# Substitutions in a minibinder against an archaeal TrmB domain protein

The target is the transcription regulator TrmB N-terminal domain-containing protein from Archaea.

Target sequence: MSAEELYEKLPSVTNLKELAKCTLGLQDVELQVYLTLLRGGRMTVRELANVIGKSRPTIQRAVKNLVNRGLALRKEGIIDRGGYYYIYEAAPPDKIKNIIKAKLEDYYQKVLQILEKEEFT

Starting binder sequence: MEEGREEIRRFMRRRIRRAERILRRLQRKGKGAKTRRLIAFAKAFLRQLHSHQEIFENFEENEEAE

Every structure here, and every gain, loss or lack of change, is computed rather than measured.

## F11->E and A19->L

In the binder's first helix, F11 rests against target K101, E105 and Y108, while A19 only grazes target L112. With F11->E and A19->L, the variant is a poorer predicted binder than the start, which remains the running best. L19 makes fuller contact with target L112, but E11 gives up the ring's contacts and sits near target E105. Repulsion between the two glutamates may contribute.

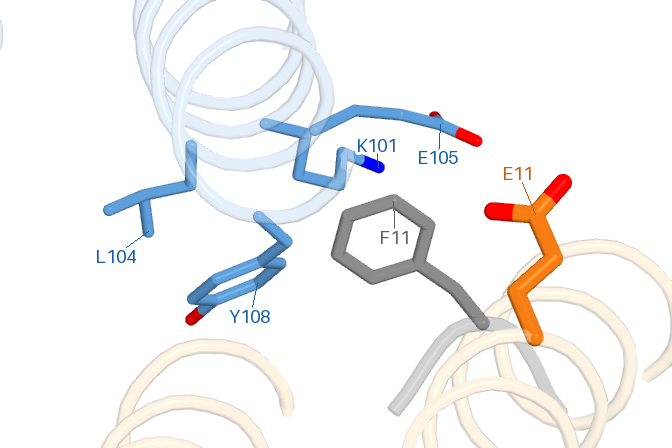
F11->E beside target K101, L104, E105 and Y108, with the old side chain gray, the new one orange and target residues blue. Throughout, dashed lines are the polar contacts of just the one model drawn; the description keeps to bonds found in a majority of the models.

## F56->M and E66->L

F56->M replaces a second-helix ring touching target I100 and L104, and E66->L replaces the binder's terminal residue, which touches target L38. The predicted effect is positive, and this variant becomes the running best. M56 keeps both contacts and adds target L19, while L66 lies against target L16, K17 and L35. Flexible methionine and uncharged leucine plausibly suit these largely nonpolar surfaces, though their contributions cannot be separated.

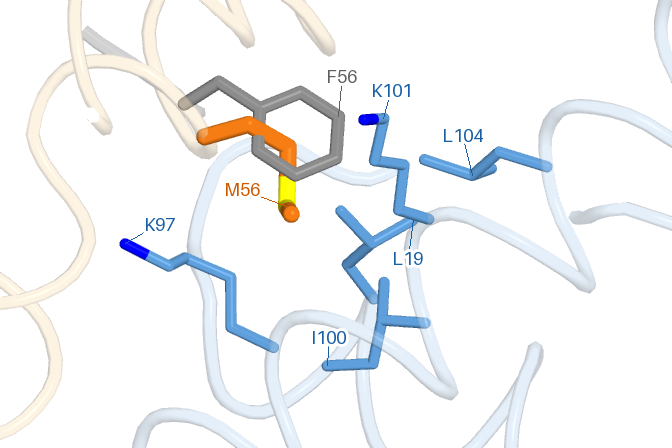
F56->M among target L19, K97, I100, K101 and L104.

## F41->Y and F45->Y

Binder F41 contacts target A3, E4, Y7, V111 and L115, and F45, a turn along the second helix, contacts target Y107, Y108, V111 and L112. Adding a hydroxyl to each through F41->Y and F45->Y gives a poorer predicted binder than the running best. Y41 retains only target L115, and Y45 only target Y108 and V111. These sites may have difficulty accommodating an extra polar group.

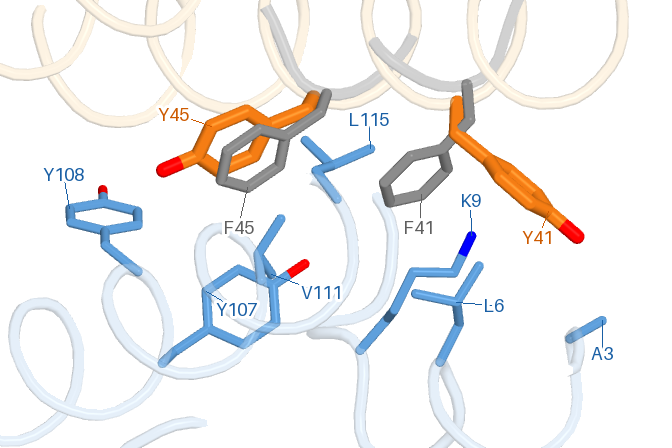
F41->Y and F45->Y with target residues including A3, Y107, Y108, V111 and L115.

## K34->L and F45->H

K34->L removes a lysine hydrogen-bonded to target T121 and the backbone of target E118, while F45->H changes the ring lying against target Y107, Y108, V111 and L112. The variant is expected to be a much weaker binder. L34 finds no lasting partner, and H45 keeps only target Y108 and V111. Both the lost hydrogen bonds and the smaller, more polar ring could be responsible.

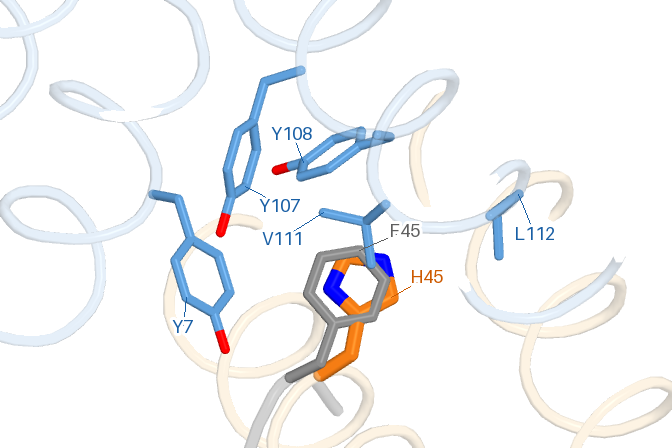
F45->H with target Y7, Y107, Y108, V111 and L112.

## F41->E and S51->Q

F41->E replaces the ring spanning target A3, E4, Y7, V111 and L115, and S51->Q lengthens a residue hydrogen-bonded to the backbone of target V13. By the model, this variant is far less likely to bind. It cannot be placed reliably on the target, so its contacts are unknown. A carboxylate among nonpolar groups and near target E4 is one plausible cause.

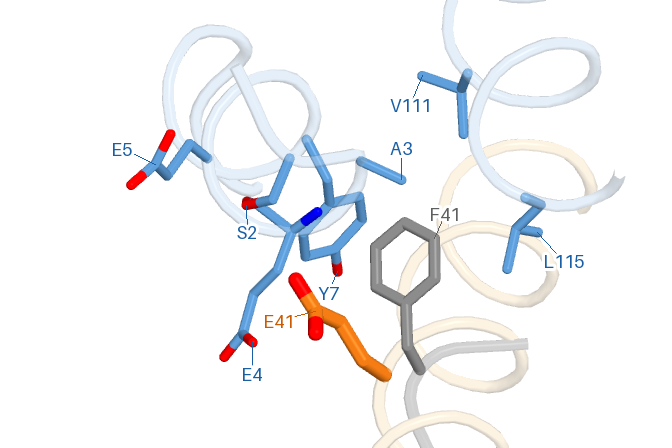
F41->E laid onto the earlier design's pose, near target A3, E4, Y7, V111 and L115.

## R18->I and H52->W

Binder R18 touches target L112 and forms a salt bridge with E116, while binder H52 touches target L10, L19 and Y108 and hydrogen-bonds to that tyrosine. For R18->I with H52->W, the predicted effect is negative. I18 keeps only target L112, W52 shifts to target L104 and Y107, and binder F11 and M12 lose target Y108. The missing polar bonds or the bulk of tryptophan may explain the decline.

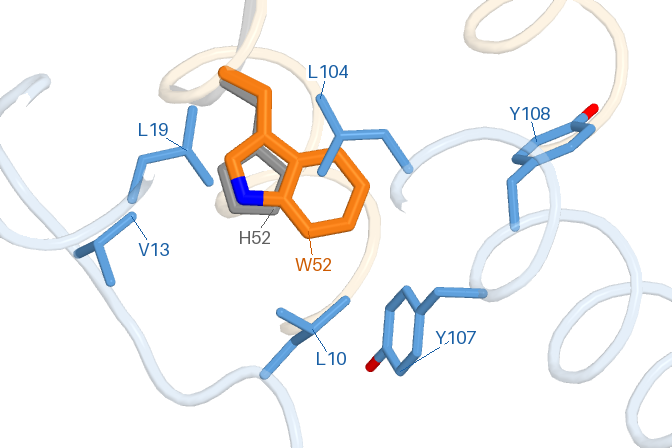
H52->W amid target L10, V13, L19, L104, Y107 and Y108.

## R18->Q and I22->L

R18->Q removes the charge paired with target E116, and I22->L reshapes a first-helix residue touching target L115 and E116. Predicted binding is essentially unchanged, and the running best stands. Q18 still meets target L112, while L22 contacts target L115 and E119. The salt bridge therefore seems dispensable, unless the leucine offsets its loss.

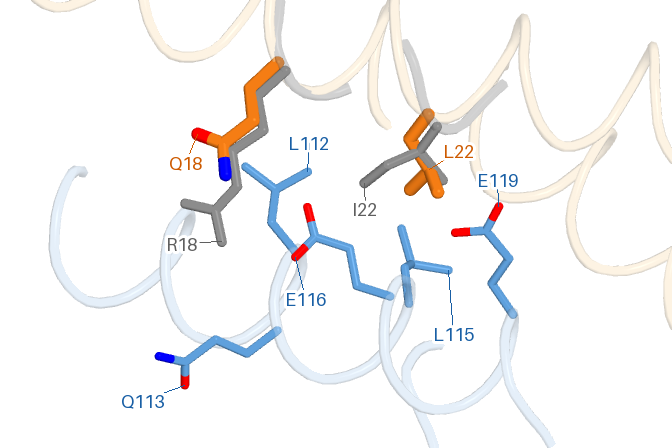
I22->L and R18->Q alongside target L112, Q113, L115, E116 and E119.

## F41->H and L49->W

F41->H alters the ring between target A3, E4 and Y7 on one side and V111 and L115 on the other. L49->W enlarges a residue touching target Y108. The result is a poorer predicted binder. H41 reaches only target A3 and E4, and W49 gains no partner beyond target Y108. Reduced nonpolar contact at position 41 is a likely factor, although tryptophan may also crowd its neighbors.

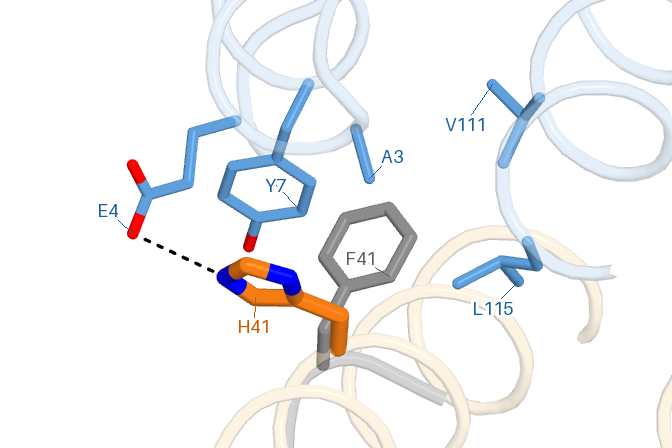
F41->H with target A3, E4, Y7, V111 and L115.

## F41->L and E64->A

F41->L puts an aliphatic side chain in the same site between target helices, and E64->A shortens a residue with no persistent target contact. This variant is expected to be a stronger binder and becomes the running best. L41 keeps target A3, E4, Y7 and L115, while binder R37 and A44 gain contacts with target E4 and Y7, respectively. Together with the tyrosine, glutamate and histidine variants, this suggests that position 41 needs hydrophobicity more than a ring, though E64->A may share the credit.

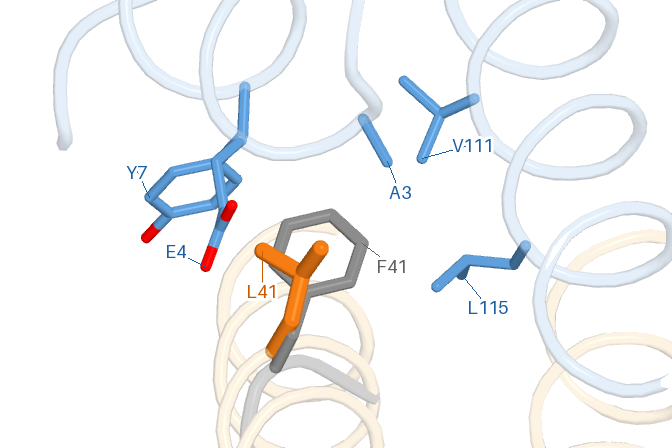
F41->L with target A3, E4, Y7, V111 and L115.

## L49->E and E63->T

Binder L49 leans on target Y108, and binder E63 lightly brushes target L16, L38 and P93. The predicted effect of L49->E with E63->T is strongly negative. E49 still touches target Y108 and T63 remains peripheral, but binder F11 loses that tyrosine and binder L41 loses target A3 and Y7. The cost of partly burying a charge at position 49 is a likely explanation.

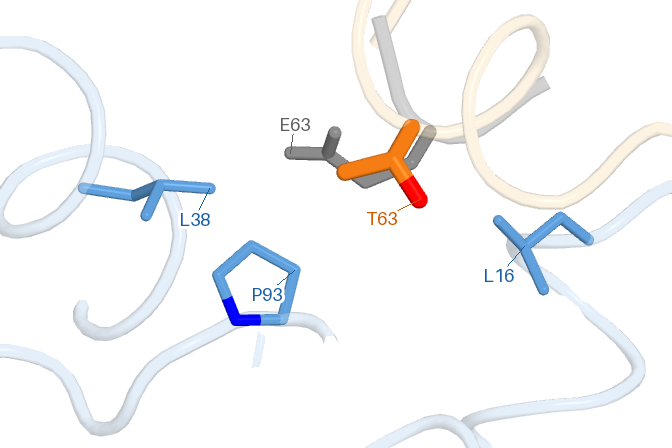
E63->T near target L16, L38 and P93.

## Q48->P and N62->I

Binder Q48 touches target Y7 and Y107 and hydrogen-bonds to Y107 and the L10 backbone, while binder N62 touches target L16. With Q48->P and N62->I, the design is a far poorer predicted binder. The model finds no dependable arrangement for the complex. Proline cannot make glutamine's hydrogen bonds and may distort the middle of the second helix, but a cost from isoleucine cannot be excluded.

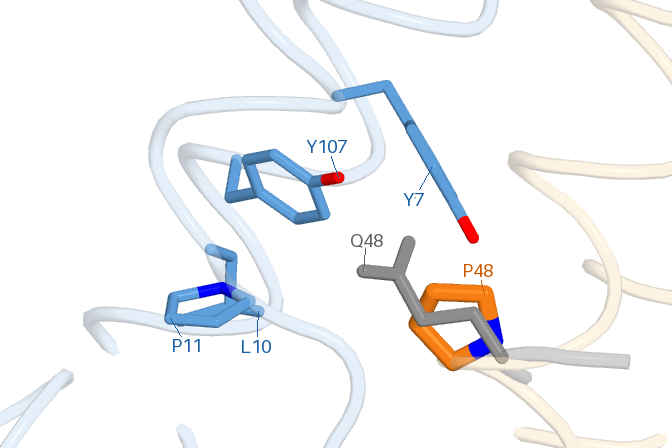
Q48->P laid onto the earlier design's pose, with target Y7, L10, P11 and Y107.

## A19->I and L38->K

A19->I enlarges a residue that skims target L112, and L38->K adds charge where the binder meets target E118. The model rates the variant less likely to bind. I19 reaches target Y108 and L115, and K38 touches target L115 and hydrogen-bonds to the K117 backbone. However, binder F11 and M12 lose target Y108. Both variants that enlarge position 19 fare worse, so bulk there may shift the first helix unfavorably.

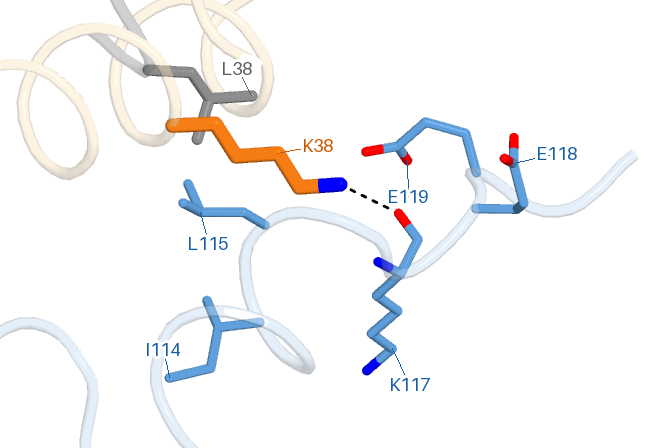
Binder L38->K beside target I114, L115, K117, E118 and E119.

## R18->Q and N62->D

In the running best, R18 engages target Q109, L112 and E116, and N62 lies against target L16. Combining R18->Q with N62->D is expected to give a weaker binder. Q18 keeps target L112 and hydrogen-bonds to E116 but loses Q109, while D62 stays against target L16. Because R18->Q is tolerated alongside I22->L, the new charge beside that target leucine is the likelier cause, although the backgrounds differ.

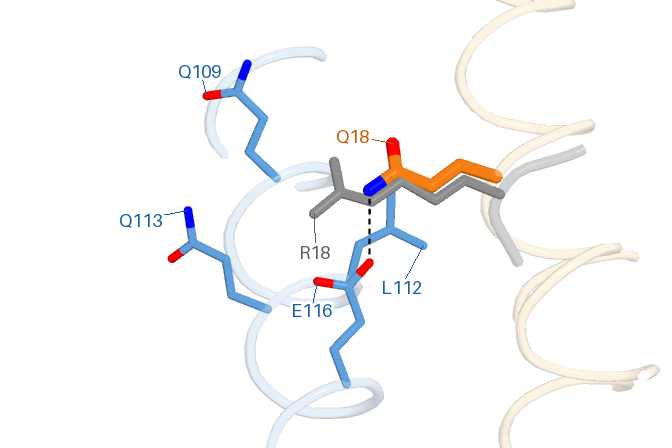
R18->Q with target Q109, L112, Q113 and E116.

## F11->S and E60->K

F11->S removes the ring touching target K101, E105 and Y108. E60->K reverses a charge that pairs with target K97 but also lies near target D94. The predicted effect is about neutral, and neither substitution is kept. S11 scarcely reaches target E105, and K60 has no stable partner. The lost contacts do not explain this tolerance, which hints that the F11->E variant suffers from something other than losing the ring.

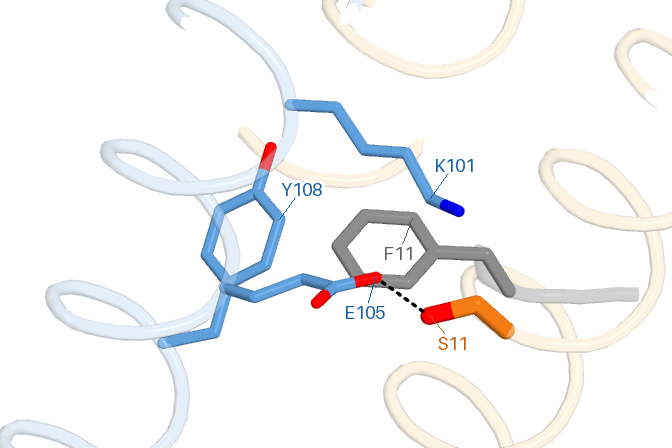
F11->S beside target K101, E105 and Y108.

## I22->L and F59->W

Binder I22 contacts target L115 and E116, and binder F59 contacts target L16, P93 and K97. I22->L with F59->W yields a poorer predicted binder. L22 adds target E119, and W59 trades target P93 for I96 and I100, but binder Q48 and H52 both lose their hold on target L10. Since I22->L also appears in a neutral variant, the larger ring may be displacing the second helix.

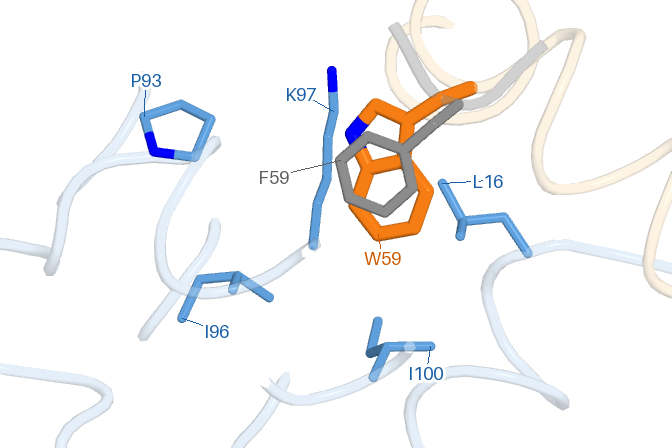
F59->W among target L16, P93, I96, K97 and I100.

## R15->P and E63->L

Binder R15 forms a salt bridge with target E105 and touches Y108 and L112, whereas binder E63 makes only glancing contact with target L16, L38 and P93. With R15->P and E63->L, the variant is more likely to bind, by the model, and becomes the running best.

P15 retains only target Y108. L63 settles against target L16, L38 and P93, and binder residues 63 and 64 form backbone hydrogen bonds to target R39. Covering this nonpolar patch may outweigh the lost salt bridge and proline's usual cost in a helix, but neither substitution is tested alone.

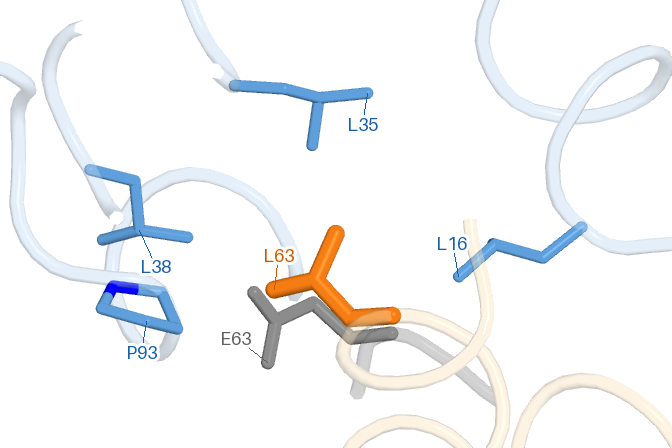
E63->L with target L16, L35, L38 and P93.

## K29->Y and L38->H

K29->Y replaces a lysine hydrogen-bonded to the backbone of target E119, and L38->H replaces the binder leucine touching target E118. Predicted binding stays about level, so the running best is retained. Y29 makes no sustained contact, and H38 hydrogen-bonds to target E118 as binder K34 loses hydrogen bonds to target E118 and T121. The gains and losses may roughly cancel.

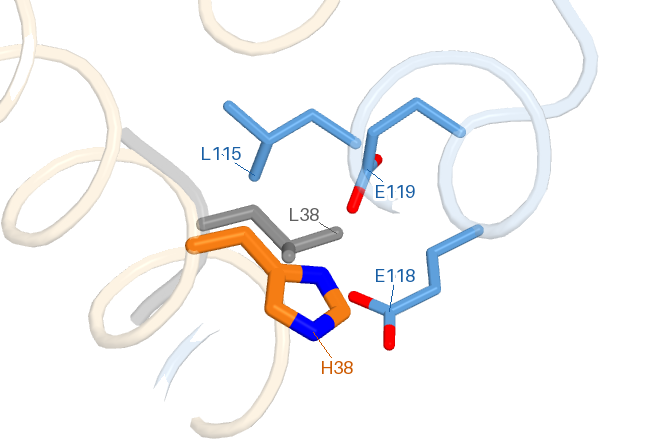
Binder L38->H beside target L115, E118 and E119.

## M1->S and G32->S

M1->S and G32->S change two binder loop residues that have no regular contact with the target. The variant is expected to bind about as well as the running best and is not carried forward. Neither serine engages the target, which probably accounts for the result.

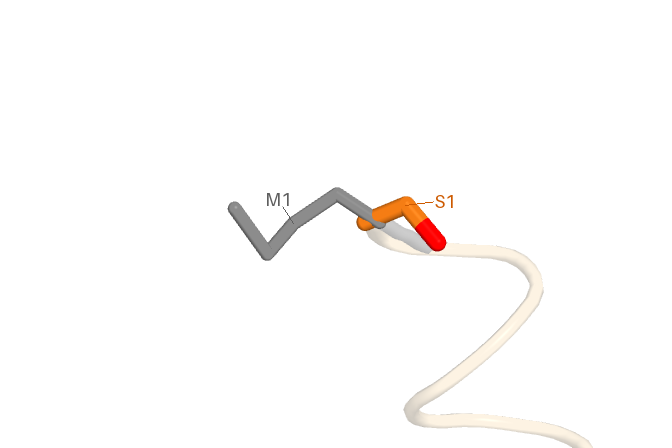
M1->S, with no target residue close enough to be drawn.

## The overall best design

The best design carries R15->P, F41->L, F56->M, E63->L, E64->A and E66->L. It is a far better predicted binder than the start, and its interface is modelled with confidence.

Final sequence: MEEGREEIRRFMRRPIRRAERILRRLQRKGKGAKTRRLIALAKAFLRQLHSHQEIMENFEENLAAL

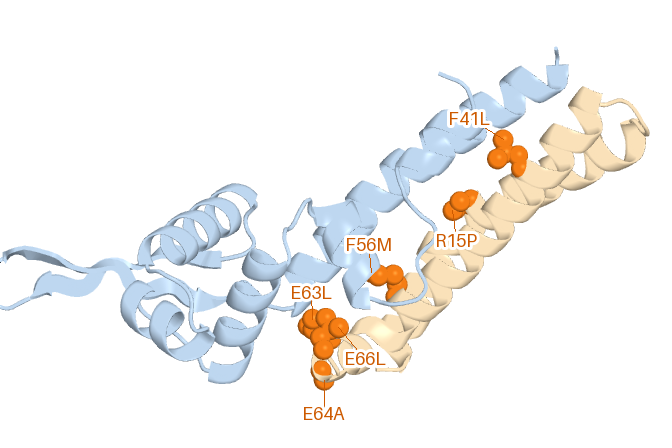
The whole final complex, with the target pale blue, the binder pale orange and side chains that differ from the start as orange spheres.

## What this target wants from a binder

The predictions favor a largely hydrophobic face along the binder's second helix, although paired substitutions make each preference an inference. Leucine suits position 41, between target Y7 and L115, and phenylalanine at 45 and leucine at 49 suit the surface around target Y108. Binder Q48 and H52 supply hydrogen bonds to target Y107 and Y108. Farther along, binder I55, M56, F59, L63 and L66 cover the nonpolar region formed by target L16, L19, L35, L38, P93 and I100.

The first helix appears more tolerant, with neutral variants carrying serine at 11, glutamine at 18, leucine at 22 or tyrosine at 29. The predictions disfavor variants with acidic side chains at binder positions 11, 41, 49 or 62, polar rings at 41 or 45, leucine at 34, or proline at 48. They also disfavor those with extra bulk at 19 or tryptophan at 49, 52 or 59, where a larger side chain comes with lost contacts elsewhere in the interface.